Side-chain replacements in a minibinder for an HPr domain-containing protein

The target was an HPr domain-containing protein from Halobacteriovorax.

Target sequence: MNKDITVKKEHGLHARPAAEFVKLASTFESEITLKYNDEEVDAKSIMSIMSLGVSTGETLNISIEGTDQDAALASITNFLTEV

Starting binder sequence: SRRARARRIAREMREAVDEDEDDTEDARKAKSVARLAADDLEKEQAIALAKRVLRMLHGEYPSSEMLRRILALFDQ

The predicted pose of the binder on its target:
Amino acid sequence: MNKDITVKKEHGLHARPAAEFVKLASTFESEITLKYNDEEVDAKSIMSIMSLGVSTGETLNISIEGTDQDAALASITNFLTEV
Amino acid sequence: SRRARARRIAREMREAVDEDEDDTEDARKAKSVARLAADDLEKEQAIALAKRVLRMLHGEYPSSEMLRRILALFDQ
Repeated sequence: MNKDITVKKEHGLHARPAAEFVKLASTFESEITLKYNDEEVDAKSIMSIMSLGVSTGETLNISIEGTDQDAALASITNFLTEV
Repeated sequence: SRRARARRIAREMREAVDEDEDDTEDARKAKSVARLAADDLEKEQAIALAKRVLRMLHGEYPSSEMLRRILALFDQ
């Protein structure tokens, strides 16, 4: 499944929230992929997430495939849109 | 070799994190990122990428002695 999410998280996915995001993503069994600026990265890799450098206000696409994909999408959407 | 160097750097990164006595919320967040980066470095062996990520992290926590120590590992 895919969804476009506009990041409202303060500081986007820079160092401070990036670790929290990766830890959250890693709790799910689903394969989670972020797509941004024609790059596609594993959401469970801190080095990949930090290298994307997604800022607040940017829109990214999330692709989730797995048995818990609905729960993963809900949790990640809430994290990224939480102010 | 690259694998051996990545393994050594990852091990020493974890040691620097474990030895750091700073218990502020900022320090705990930096340690969390550094631990995840050490795991990825050892797995992927992407030494230059890890250095860049840790340099970015140090920019967020410029007073961190732990991160200064970690970055020096990449120059050895």

All structures and binding outcomes described here were computed, and none was measured in the laboratory.

The first trial changed Val53 to Tyr and Glu60 to Leu, both in the binder's third helix, and the variant came out behind the starting design in the prediction. Neither design could be placed reliably on the target, so no contacts explained the difference. The starting design remained the current lead.

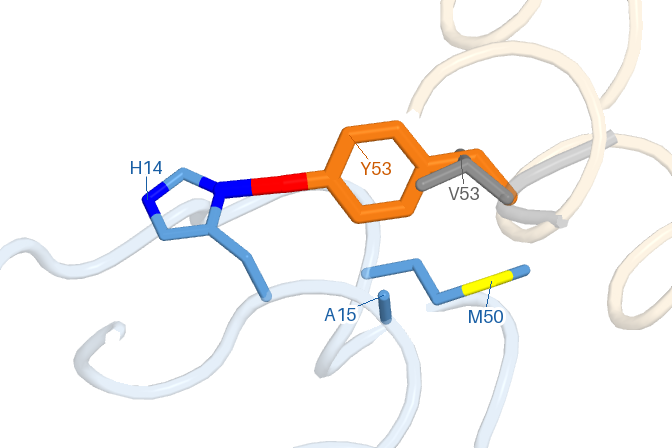
Val53 to Tyr near target His14, Ala15 and Met50, with the old binder laid onto the new pose; in close-ups the old side chain is gray, the new one orange and target residues blue. These views use one predicted model apiece and draw its polar contacts as dashes; the text follows the consensus of the predictions, so the two can differ.

Ala37 to Val in the second helix, together with Ala46 to Lys in a loop, gave much higher predicted affinity. The binder now took a well-defined position, with Val37 against target Ile46 and Met47. Valine's two extra methyl groups plausibly suited this hydrophobic patch, while Lys46 made no consistent contact, but neither replacement was tested alone. Both were carried forward.

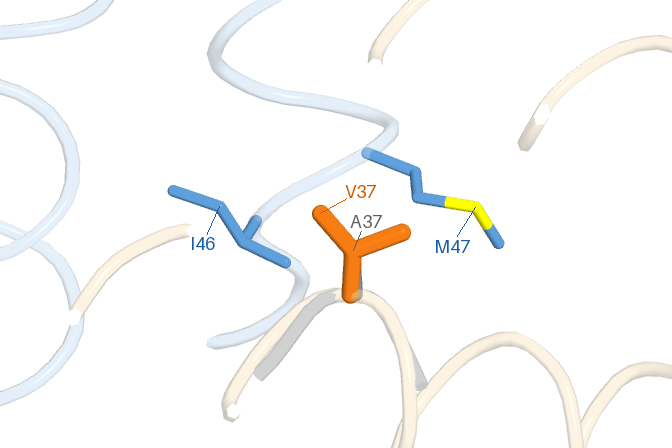
Ala37 to Val, with target Ile46 and Met47.

Leu49 to Val and Glu60 to His, both in the third helix, were disfavored by the calculation. Valine touched target Met47 as leucine had. Histidine rested on target Ala15, where glutamate had only grazed Ala15 and Arg16, and binder Glu44 gained packing against target Met47. These contacts offered no clear reason for the decline, and the pair was dropped.

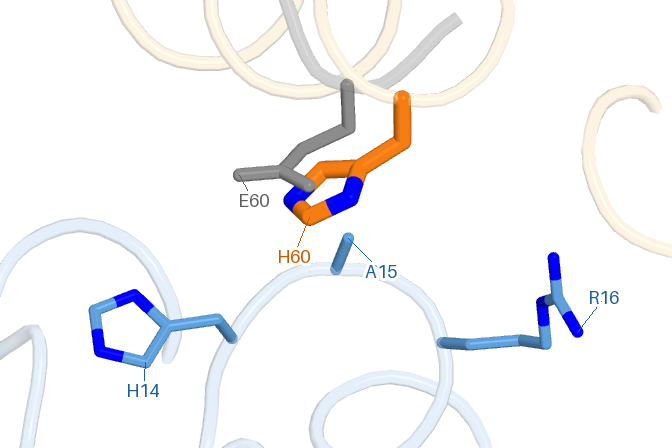
Glu60 to His, with target His14, Ala15 and Arg16.

With Glu44 to Arg in the second helix, the modelled interface improved greatly. Glutamate had only brushed target Met47, whereas arginine formed a salt bridge with target Asp42 and lay against Ser45. Binder Val33 also gained contact with target Ala15. The likely benefit was a long, positive side chain that could reach an acidic target loop. This variant became the current lead.

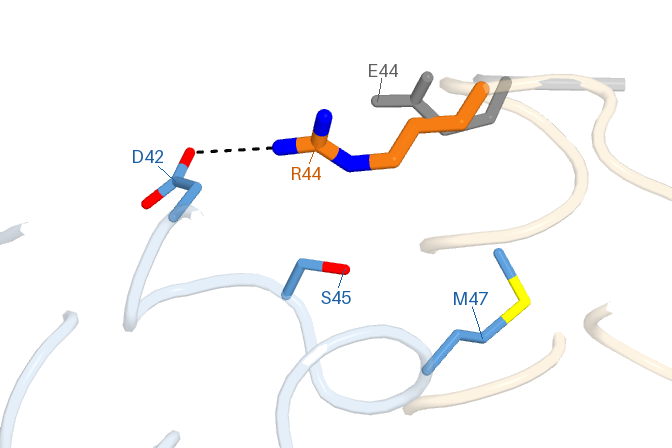
Glu44 to Arg, with target Asp42, Ser45 and Met47.

The next trial combined Val33 to Asp and Arg44 to Asn in the second helix, and predicted affinity was lower. Asp33 exchanged packing on target Ala15 for a salt bridge with Lys23, while the short, neutral Asn44 lost the bridge to target Asp42. Binder Ala50 and Leu57 gained packing on target Met47 and Met50, respectively, but binder Leu36 lost it on Ala19 and binder Asp40 on Ile46. The new contacts apparently did not repay those surrendered.

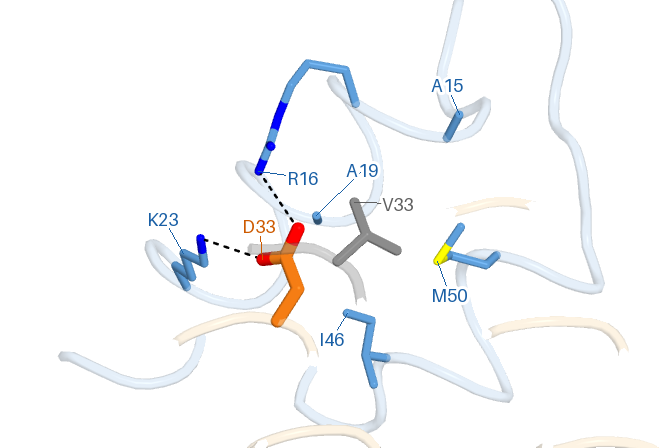
Val33 to Asp, with target residues including Ala15, Ala19 and Lys23.

Lys46 to Gln in the loop and Leu49 to Pro in the third helix made the design less likely to bind, by the model. Binder position 46 skimmed target Met47 either way, but proline kept little of leucine's packing on that methionine, and binder Val33 left target Ala15. Proline also lacks the backbone amide hydrogen used in helical hydrogen bonds, so it may have disturbed the helix.

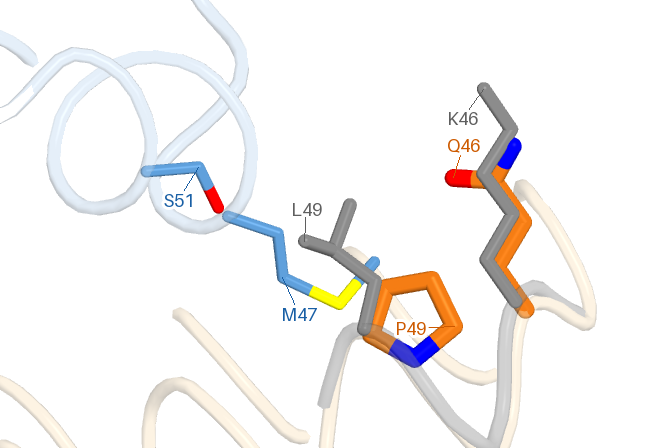
Leu49 to Pro and Lys46 to Gln, with target Met47 and Ser51.

Leu57 to Met, alone in the third helix, came out far behind the current lead in the prediction. Leucine had lightly touched target Ala15 and Met50; methionine held no lasting contact, and binder Val33 again lost Ala15. Despite its light contacts, leucine may have helped seat the helices in a way that the more flexible methionine could not.

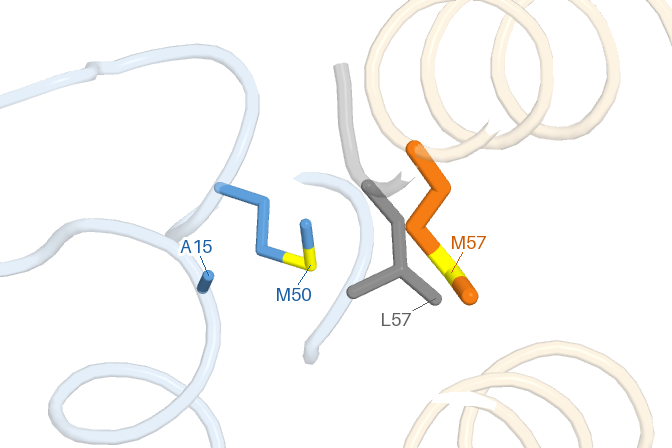
Leu57 to Met, with target Ala15 and Met50.

Val37 to Trp in the second helix was strongly disfavored by the calculation. Valine had nestled against target Ile46 and Met47, but with tryptophan the binder had no dependable placement. The bulky indole ring probably exceeded the available space, even though it was hydrophobic like its surroundings.

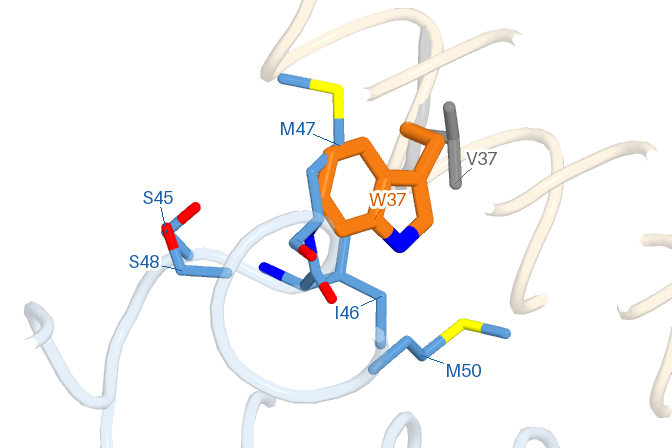
Val37 to Trp, laid onto the earlier design's pose, with target residues including Ile46 and Met47.

Changing Leu57 to Val lowered predicted affinity. Valine packed against target Met50 more than leucine had, yet the contact between binder Val33 and target Ala15 disappeared, as it had with methionine. Both results suggested that leucine's shape supported neighboring packing, and that a closer contact at one position could be paid for at another. Leu57 was retained.

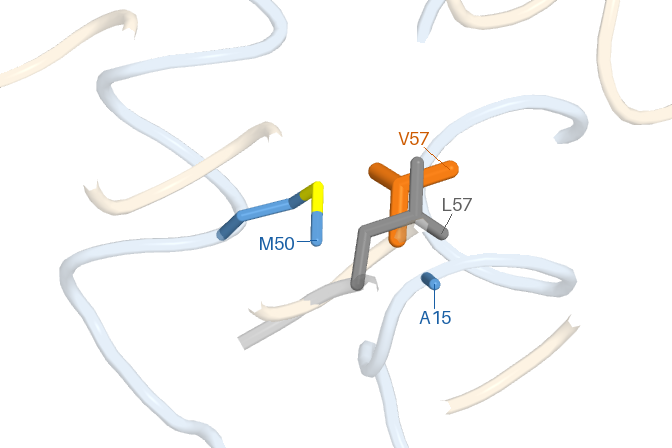
Leu57 to Val, with target Ala15 and Met50.

When Leu36 to Phe in the second helix was paired with Ala50 to Phe in the third, the modelled interface deteriorated sharply. Leu36 had fitted against target Ala19, Lys23 and Ile46, and Ala50 had just reached target Met47. The variant's position on the target became uncertain. Crowding by one or both aromatic rings was a reasonable explanation.

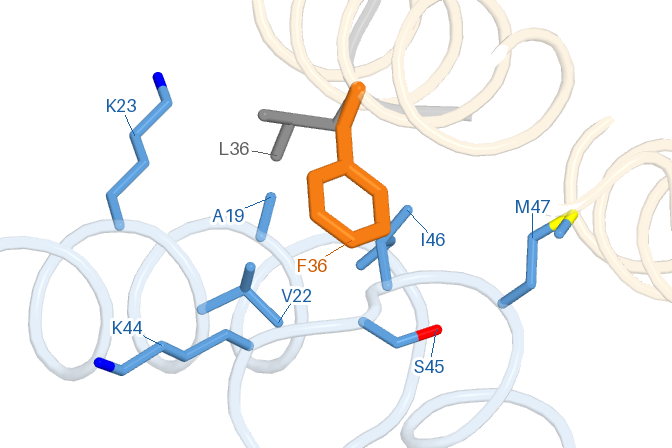
Leu36 to Phe, laid onto the earlier design's pose, with target residues including Ala19, Lys23 and Ile46.

Met56 to His and Leu57 to Lys, neighbors in the third helix, left the design far less likely to bind, by the model. Met56 had lain against target Met50, which Leu57 also grazed, and no reliable arrangement emerged without them. A polar ring and a charged amine were probably poor partners for this nonpolar surface, although their separate effects were unknown.

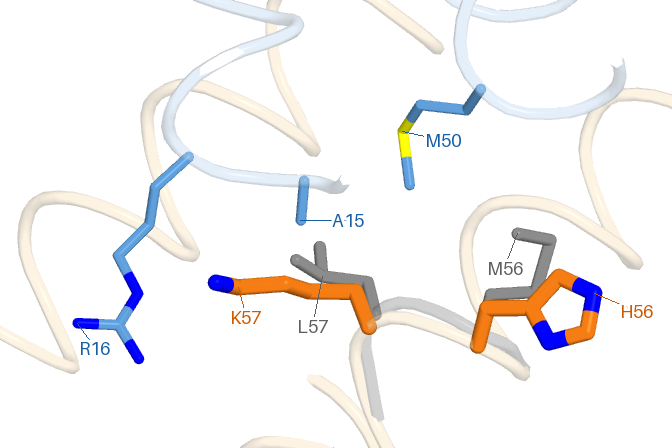
Met56 to His and Leu57 to Lys, laid onto the earlier design's pose, with target Ala15, Arg16 and Met50.

Lys29 to Trp and Asp40 to Leu, both in the second helix, gave much lower predicted affinity. Lys29 had touched the similarly charged target Arg16. Asp40 had packed along target Ser45, Ile46 and Met47, hydrogen bonding to the serine and to the backbone of the other two. The variant could not be positioned with confidence. Leucine's side chain cannot form those bonds, a likely cause, though tryptophan may have contributed.

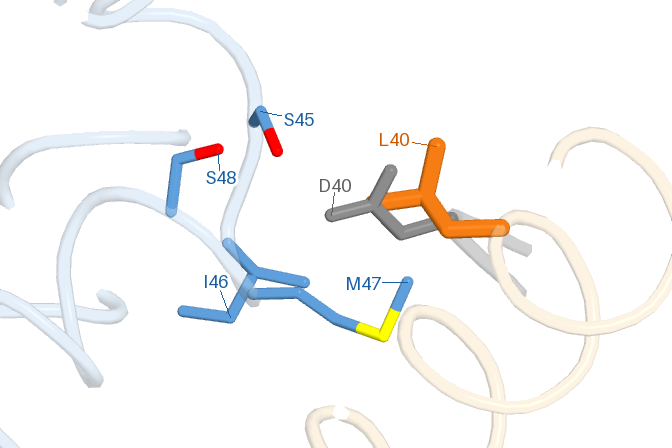
Asp40 to Leu, with target Ser45, Ile46, Met47 and Ser48.

Lys29 to Glu and Ser32 to Glu, one turn apart in the second helix, came out ahead in the prediction. Glu29 kept the packing on target Arg16 and replaced a meeting of like charges with a salt bridge. Glu32 formed a salt bridge with target Lys23, where serine had made a hydrogen bond. The acidic pair appeared to complement this basic stretch of target helix, and both replacements entered the current lead.

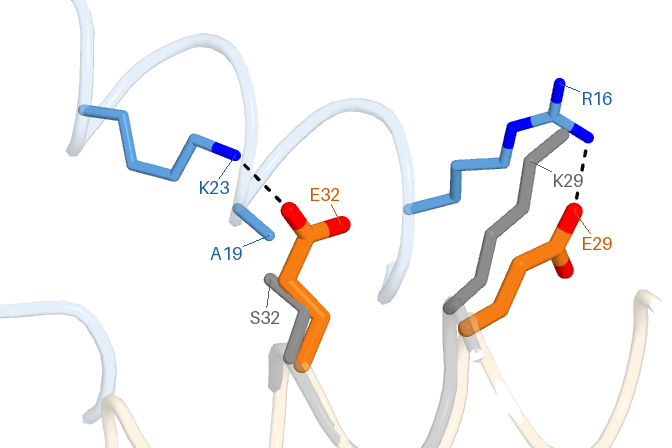
Lys29 to Glu and Ser32 to Glu, with target Arg16, Ala19 and Lys23.

Asp40 to Thr in the second helix, with Leu49 to Met in the third, was heavily disfavored by the calculation. Both new residues touched target Met47, and binder Ala50 gained packing there, but threonine preserved none of aspartate's hydrogen bonds to the target. Binder Val37 also lost its packing on Met47, and Arg44 its packing on target Ser45. This again pointed to a need for Asp40, although it had not been replaced alone.

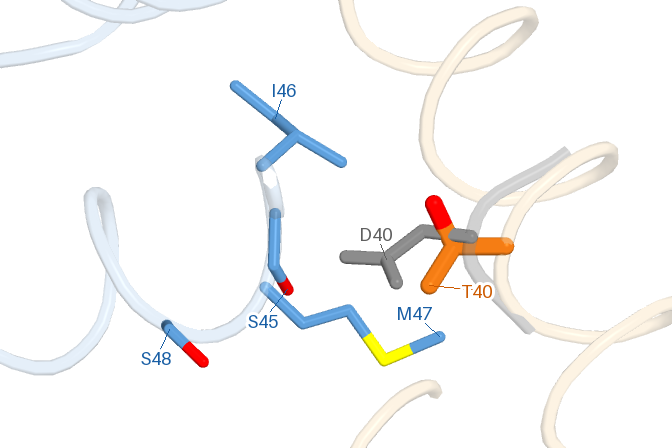
Asp40 to Thr, with target Ser45, Ile46, Met47 and Ser48.

After Lys46 to Thr in the loop and Ala50 to Gly in the third helix, the modelled interface deteriorated. Both positions only brushed target Met47 before and after, so the contacts did not account for the result. Glycine's flexibility may have made the helix less stable.

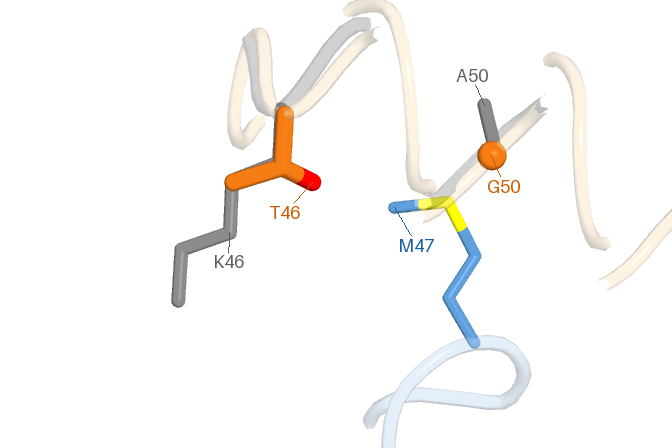
Lys46 to Thr and Ala50 to Gly, with target Met47.

Gln45 to Gly in the binder's loop and Lys51 to Glu in its third helix left predicted affinity essentially unchanged. Neither position engaged the target consistently in either design, which fitted their tolerance of quite different side chains. The current lead was kept.

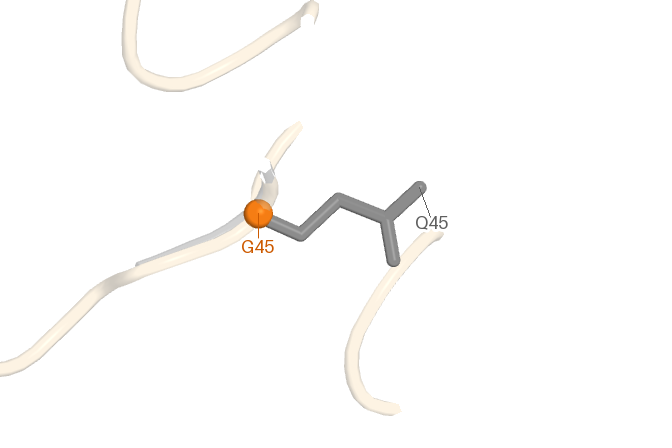
Gln45 to Gly, with no target residue close enough to be drawn.

The best design overall carried Lys29 to Glu, Ser32 to Glu, Ala37 to Val, Glu44 to Arg and Ala46 to Lys. It came out far ahead of the starting design in the prediction, with a confidently modelled interface.

Final binder sequence: SRRARARRIAREMREAVDEDEDDTEDAREAKEVARLVADDLEKRQKIALAKRVLRMLHGEYPSSEMLRRILALFDQ

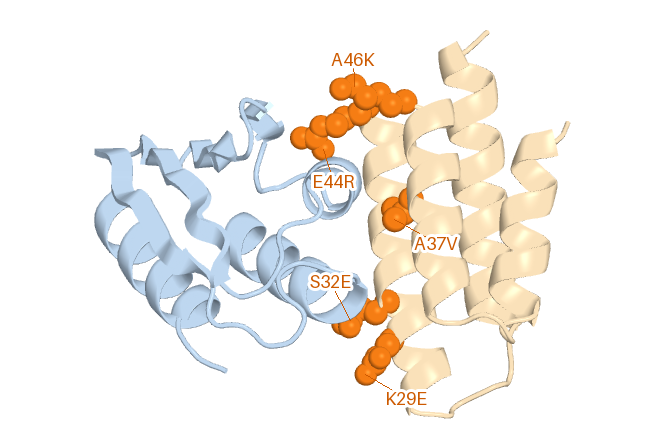
The whole final complex, with the target pale blue, the binder pale orange and side chains that differ from the start as orange spheres.

Against this target, the predictions favored an interface carried mainly by the binder's second helix. Its hydrophobic center used moderately sized aliphatic side chains: Val33 on target Ala15, Leu36 on target Ala19, Lys23 and Ile46, and Val37 on target Ile46 and Met47. Matching charges flanked this center, with Glu29 and Glu32 meeting target Arg16 and Lys23 at one end, and Arg44 meeting target Asp42 at the other. Asp40 supplied a compact hydrogen-bond acceptor for target Ser45 and the backbone of Ile46 and Met47. From the third helix, nonpolar Leu49, Val53 and Met56 covered target Met47 and Met50, and leucine was preferred at binder position 57.

The calculations argued against tryptophan at binder position 37 and even conservative replacements of Leu57. With less certainty, because the replacements came in pairs, they also disfavored losing Asp40 or Arg44, adding aromatic bulk at positions 36 and 50, placing polar side chains beside target Met50, and putting proline or glycine in the third helix.